Single and paired edits to a minibinder against a flatworm NHL repeat protein

Target, an NHL repeat protein from Platyhelminthes (possibly one domain of it): MRPMDVAETINGNYLISDYELHCVTVFSPTGVYISRFGQRYLAGPKGLIADSRGRILVVDQKSCMVCIFKPTGKFINRFGARGVADNQFTNPISVAVNSQDEIYVSDYAQHSIKVFDFNGLYLFKFGVPGMDPGMLHAPTGLAFDRADNLYISDWGNNRVQVSFVSQWLFTICHVECADLNFL

Starting binder, 66 residues: SREEAFELFKKLLKDPNFSLAGIGGLQVSPSVEGESEEQTEERLRKIFDRFSDEIIKAIREFAAAN

All structures and effects on binding described here come from a prediction model and are best read as informed estimates, since nothing has been measured.

The site combines strand residues of the target, including E102, Y104, L123, F124, K125, F126 and W168, with loop residues such as D86, N87, D117, L121, Y122 and G127. The starting binder meets it with a long loop and with helix 2. In the binder's loop, I23 lies on target W168 and L26 on target F124, while Q27, S29 and E33 hydrogen-bond to target K125, D86 and N87, respectively. From helix 2, binder Q39, E42, R43, I47 and F51 cover the largely hydrophobic stretch from target L121 to F124. Binder K46 and R50 form salt bridges with target D117 and E102. Each variant is made from the running best, initially the starting binder.

1. In comparison to the running best, the binder carrying R43->I shows a predicted loss of affinity for the target. Binder R43, in helix 2, rests against target Y122 and L123. Isoleucine keeps L123 and picks up L121 but gives up Y122, and binder Q39 and E42 also lose their contacts with target L121. Although the neighbours are hydrophobic, a short, branched side chain appears to serve less well here than the long, flexible arginine. The edit is not kept.

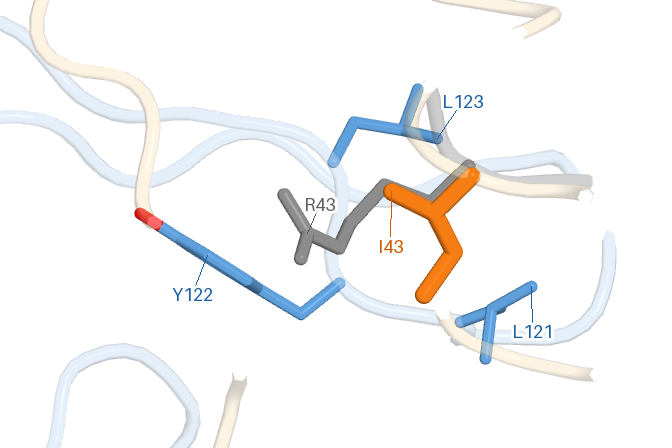
R43->I beside target L121, Y122 and L123, with the old side chain in gray, the new one in orange and target residues in blue. Throughout, dashed lines are the polar contacts of just the one model drawn; some don't hold up in repeat predictions, and the text doesn't count them.

2. What G24->N + R50->M does to binding, in the model, is weaken it. In the binder's loop, G24 only grazes target F126, W168 and F170, whereas asparagine lies against W168 and F170 and hydrogen-bonds to S163 and the backbone of L169. In helix 2, methionine at position 50 contacts target E102 and F124 but cannot keep the salt bridge with E102. Binder Q39 also loses contact with target L121. The missing charge pair is a plausible cost, but the two edits cannot be separated, and both are dropped.

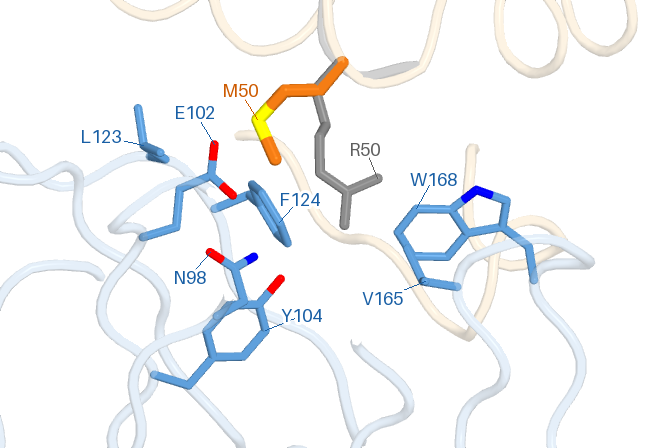
R50->M with surrounding target residues, including E102, Y104, F124 and W168.

3. Binding after I47->V is predicted to be stronger. This helix 2 residue sits on target L123 and F124 both before and after the edit, so the contacts do not explain the gain. Valine is also hydrophobic and branched but is one carbon smaller, and it may let the helix settle more comfortably on the target strand. The variant becomes the running best.

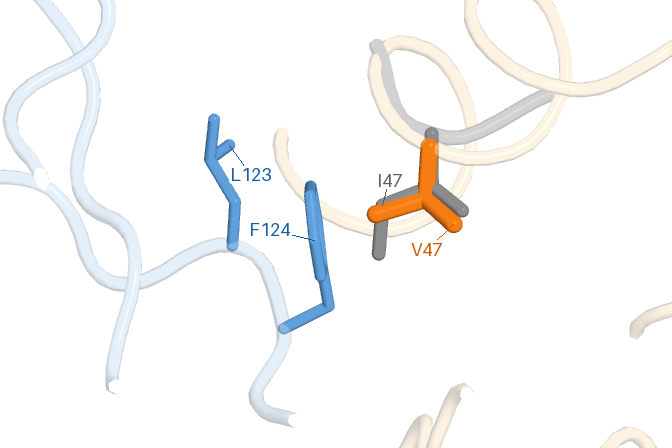
I47->V next to target L123 and F124.

4. The interaction made by the E35->D variant is expected to keep roughly the strength of the running best. Binder E35, in the loop, makes only marginal contact with target Y122, and aspartate is just as marginal at target N87 and L121. Exchanging one loosely engaged acid for a shorter one seems to make little difference. The running best retains E35.

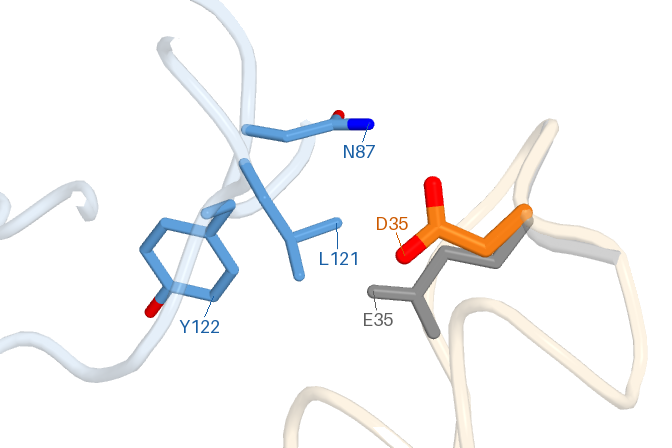
E35->D near target N87, L121 and Y122.

5. In comparison to the running best, the binder carrying F51->R shows a large computed loss of affinity. Binder F51, in helix 2, lies against the aromatic rings of target F124 and W168. Arginine reaches the same residues, and binder R50 gains a contact with target Q100, so the loss is not a matter of missing partners. More likely, a flexible, charged side chain is a poor substitute for a flat, nonpolar ring in this patch, where it would have to shed water. F51 stays.

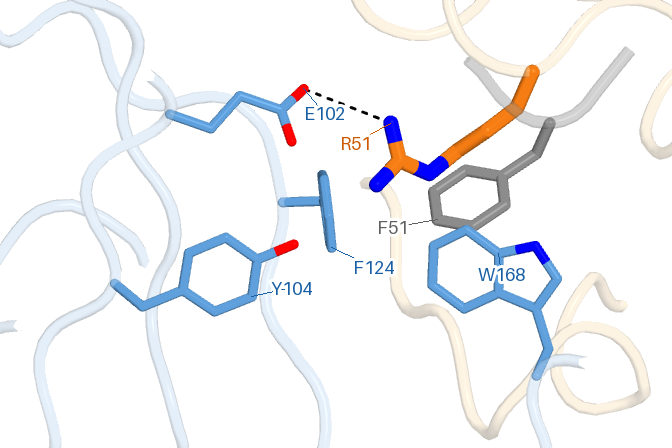
F51->R among target E102, Y104, F124 and W168.

6. The predicted effect of G24->S + Q27->M is to weaken binding. Serine at binder loop position 24 replaces the glancing contacts of glycine with firmer ones to target W168 and F170, and it hydrogen-bonds to the W168 backbone. Methionine at loop position 27 keeps the backbone-to-backbone hydrogen bond with target K125 and spreads along K125 to V128, but it loses the hydrogen bond that glutamine makes to the backbone of target G127. That loss could be responsible, as could the removal of a flexible glycine, which this variant shares with variant 2. Neither edit is carried forward.

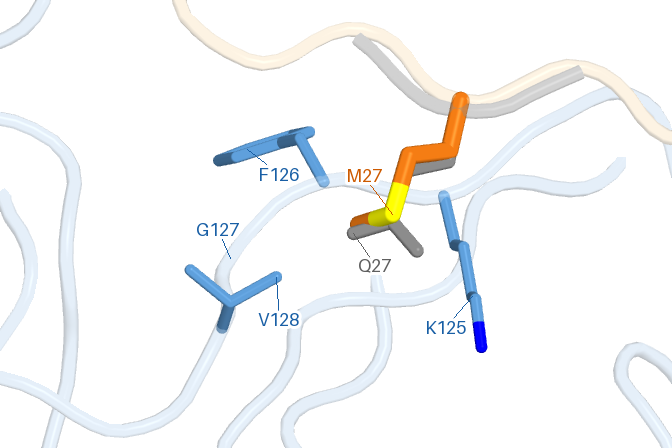
Q27->M alongside target K125, F126, G127 and V128.

7. Binding after V47->Y is predicted to be much weaker. Binder V47 sits on target L123 and F124, but with tyrosine there the model cannot place the binder reliably, so no new contacts can be described. Valine is favored over isoleucine and strongly over tyrosine, which suggests that there is little room between helix 2 and the target at this point. V47 is retained.

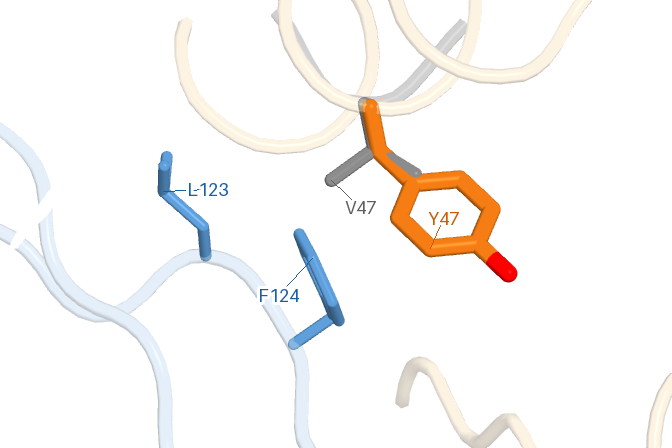
V47->Y with target L123 and F124.

8. The interaction made by the A5->D + E33->S variant gains predicted strength over the running best. Binder position 5, in helix 1, has no consistent contact with the target as either residue. Loop position 33 hydrogen-bonds to target N87 through its backbone, which serine does just as glutamate did. The contacts therefore offer no explanation. Removing a negative charge from a loop that passes target D86 might help, but neither edit is tested alone. Both enter the running best.

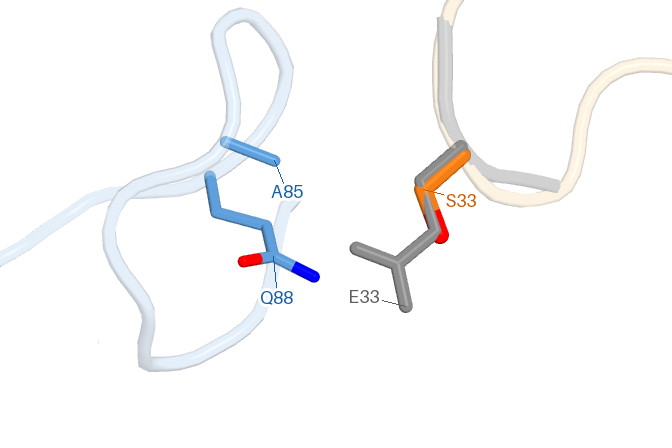
E33->S near target A85 and Q88.

9. In comparison to the running best, the binder carrying V28->L shows a modelled loss of affinity. Binder V28, in the loop, only brushes target F124, and leucine does little more, brushing L123 as well. These faint contacts do not account for the result. One possibility is that valine, which favors an extended backbone, better supports the loop between binder Q27 and S29, both hydrogen-bonded to the target. The edit is discarded.

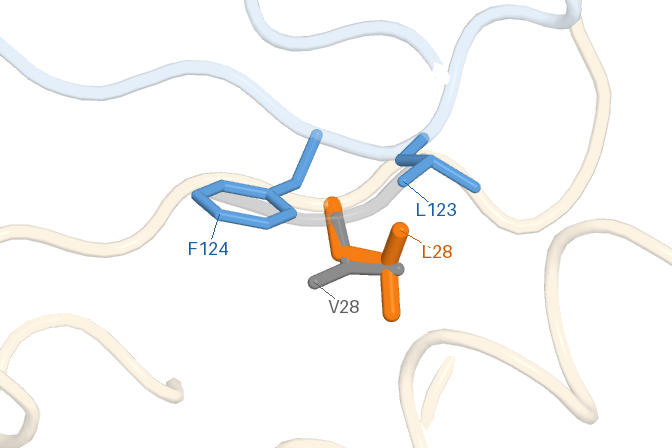
V28->L beside target L123 and F124.

10. What E35->Y is predicted to do to binding is strengthen it. Where glutamate in the binder's loop scarcely reaches target Y122, tyrosine lies against L121 and hydrogen-bonds to the Y122 backbone. Binder R43 also gains hydrogen bonds to the backbone of target Y122 and L123, while binder V47 loses its contact with target F124. Tyrosine offers both a ring to cover a leucine and a hydroxyl to meet a backbone group, which probably explains why it helps where aspartate makes no clear difference. This variant is the new running best.

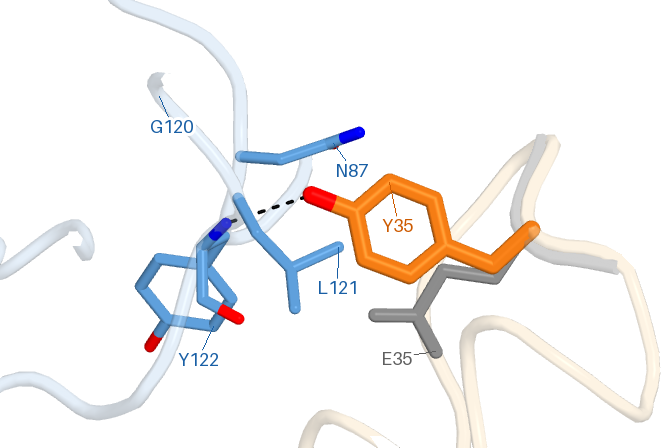
E35->Y with target N87, G120, L121 and Y122.

11. Binding after K46->V is computed to be weaker. Binder K46, in helix 2, lies on target L123 and forms a salt bridge with target D117. Valine keeps the L123 contact but has no charge to offer D117. The lost salt bridge is the likely cause, and it may matter the more because binder E42 places a negative charge close to the same aspartate. K46 stays.

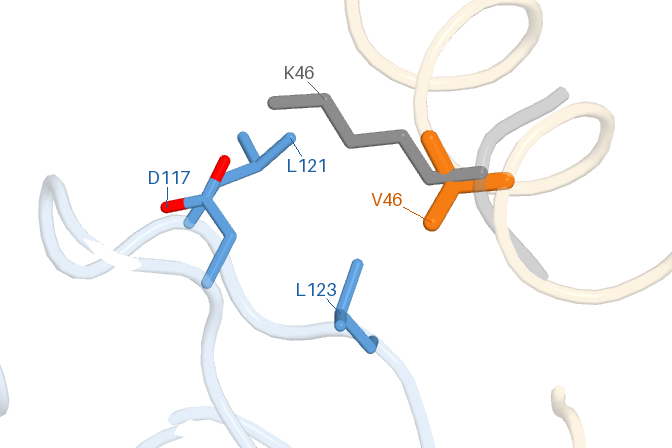
K46->V near target D117, L121 and L123.

12. The interaction made by the G25->F variant is predicted to lose much of the strength of the running best. Binder G25, in the loop, passes lightly over target K125, F126 and G127. With phenylalanine, no dependable bound arrangement emerges. Glycine can adopt backbone angles that are unfavorable for other residues, so the loop may need it to take its bound shape, although this is only an inference. The edit is not kept.

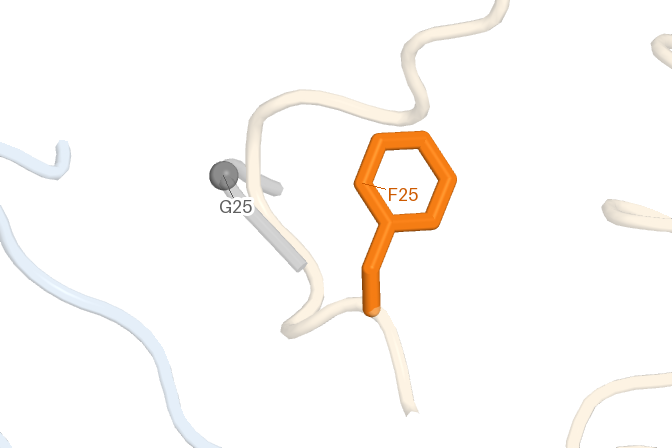
G25->F, with the variant laid onto the earlier design's pose and no target residue close enough to be drawn.

13. In comparison to the running best, the binder carrying S29->V shows a large predicted loss of affinity. Binder S29, in the loop, hydrogen-bonds to target D86, and the valine variant has no well-defined position on the target. Valine lacks the hydroxyl and would present a nonpolar group to a carboxylate, so the serine may be an important anchor for the loop. S29 is retained.

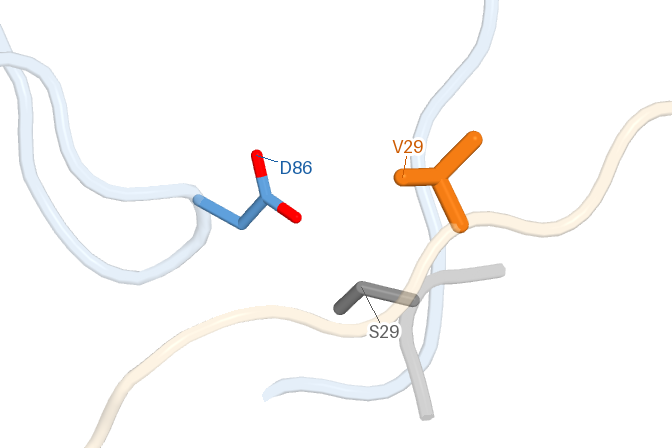
S29->V beside target D86, with the variant laid onto the earlier design's pose.

14. What G25->F + Q27->N does to binding, according to the model, is weaken it greatly. In the running best, these binder loop residues run along target K125 to G127, with Q27 hydrogen-bonded to the backbone of K125 and G127. The variant's placement is too uncertain to assign contacts. The shorter asparagine might not reach G127, but G25->F alone already gives a large loss in variant 12, so nothing separate can be concluded about Q27->N. Both edits are dropped.

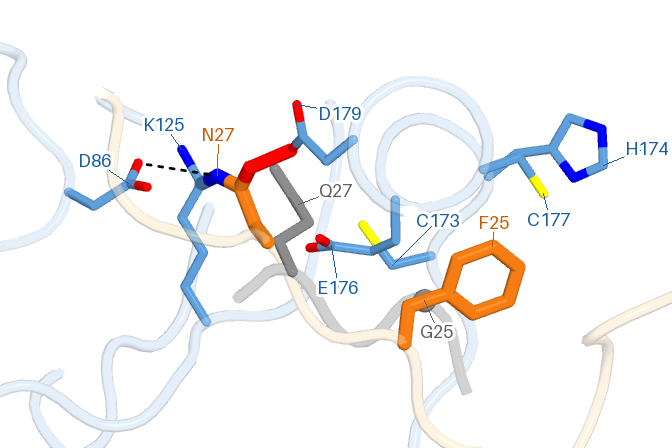
Q27->N and G25->F, with target residues including D86, K125, C173 and H174.

15. Binding after L26->Y is expected to be much weaker. Binder L26, in the loop, rests on target F124, and the model finds no convincing complex once it is tyrosine. The larger, rigid ring and its polar hydroxyl probably do not fit a hydrophobic space that accommodates leucine. The running best keeps L26.

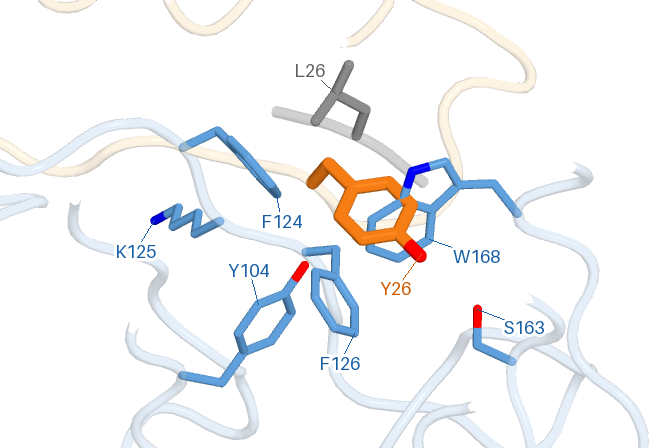
L26->Y among target Y104, F124, K125, F126, S163 and W168, with the variant laid onto the earlier design's pose.

16. The interaction made by the R43->Y variant loses a great deal of predicted strength against the running best. Binder R43, in helix 2, now both lies against target Y122 and L123 and hydrogen-bonds to their backbone. Tyrosine contacts L121, Y122 and L123 but makes none of those hydrogen bonds. Together with variant 1, this suggests that hydrophobic contact cannot replace the reach and polar tip of arginine. The edit is rejected.

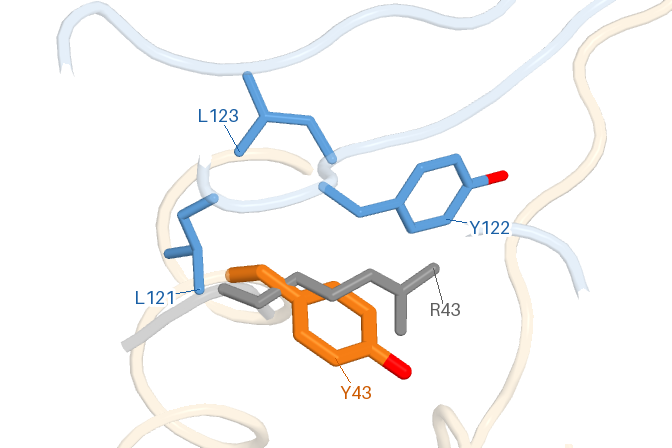
R43->Y against target L121, Y122 and L123.

The best design overall is variant 10, which carries A5->D + E33->S + E35->Y + I47->V. It is predicted to bind far more strongly than the starting binder, and its interface is modelled with confidence.

Final binder: SREEDFELFKKLLKDPNFSLAGIGGLQVSPSVSGYSEEQTEERLRKVFDRFSDEIIKAIREFAAAN

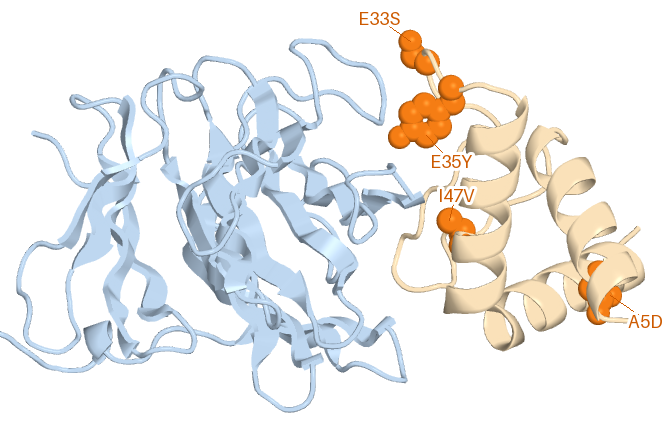
The whole final complex, with the target in pale blue, the binder in pale orange and the side chains that differ from the start as orange spheres.

The predictions favor a binder that covers the target's L121 to F124 stretch and W168 with nonpolar side chains of well-matched size. These are leucine at binder position 26 on target F124, a small valine at 47 on target L123, and phenylalanine at 51 against target F124 and W168. Tyrosine is favored at binder position 35, where it can cover target L121 and hydrogen-bond to the Y122 backbone.

Around this patch, the predictions favor specific polar partners: arginine at binder position 43 for the backbone of target Y122 and L123, lysine at 46 for target D117, and serine at 29 for target D86. The best design also keeps binder Q27 along target K125 and G127, and binder R50 paired with target E102 and hydrogen-bonded to Y104. Both positions were altered only in paired edits, so their individual weight is uncertain, as is that of binder G24, D5 and S33.

The changes to avoid, on these predictions, are aromatic bulk at binder positions 25, 26, 43 and 47, leucine at 28, arginine at 51, and nonpolar replacements at 29, 43 and 46. Touching more of the target is not enough in itself, since several variants add contacts and are still predicted to bind less well.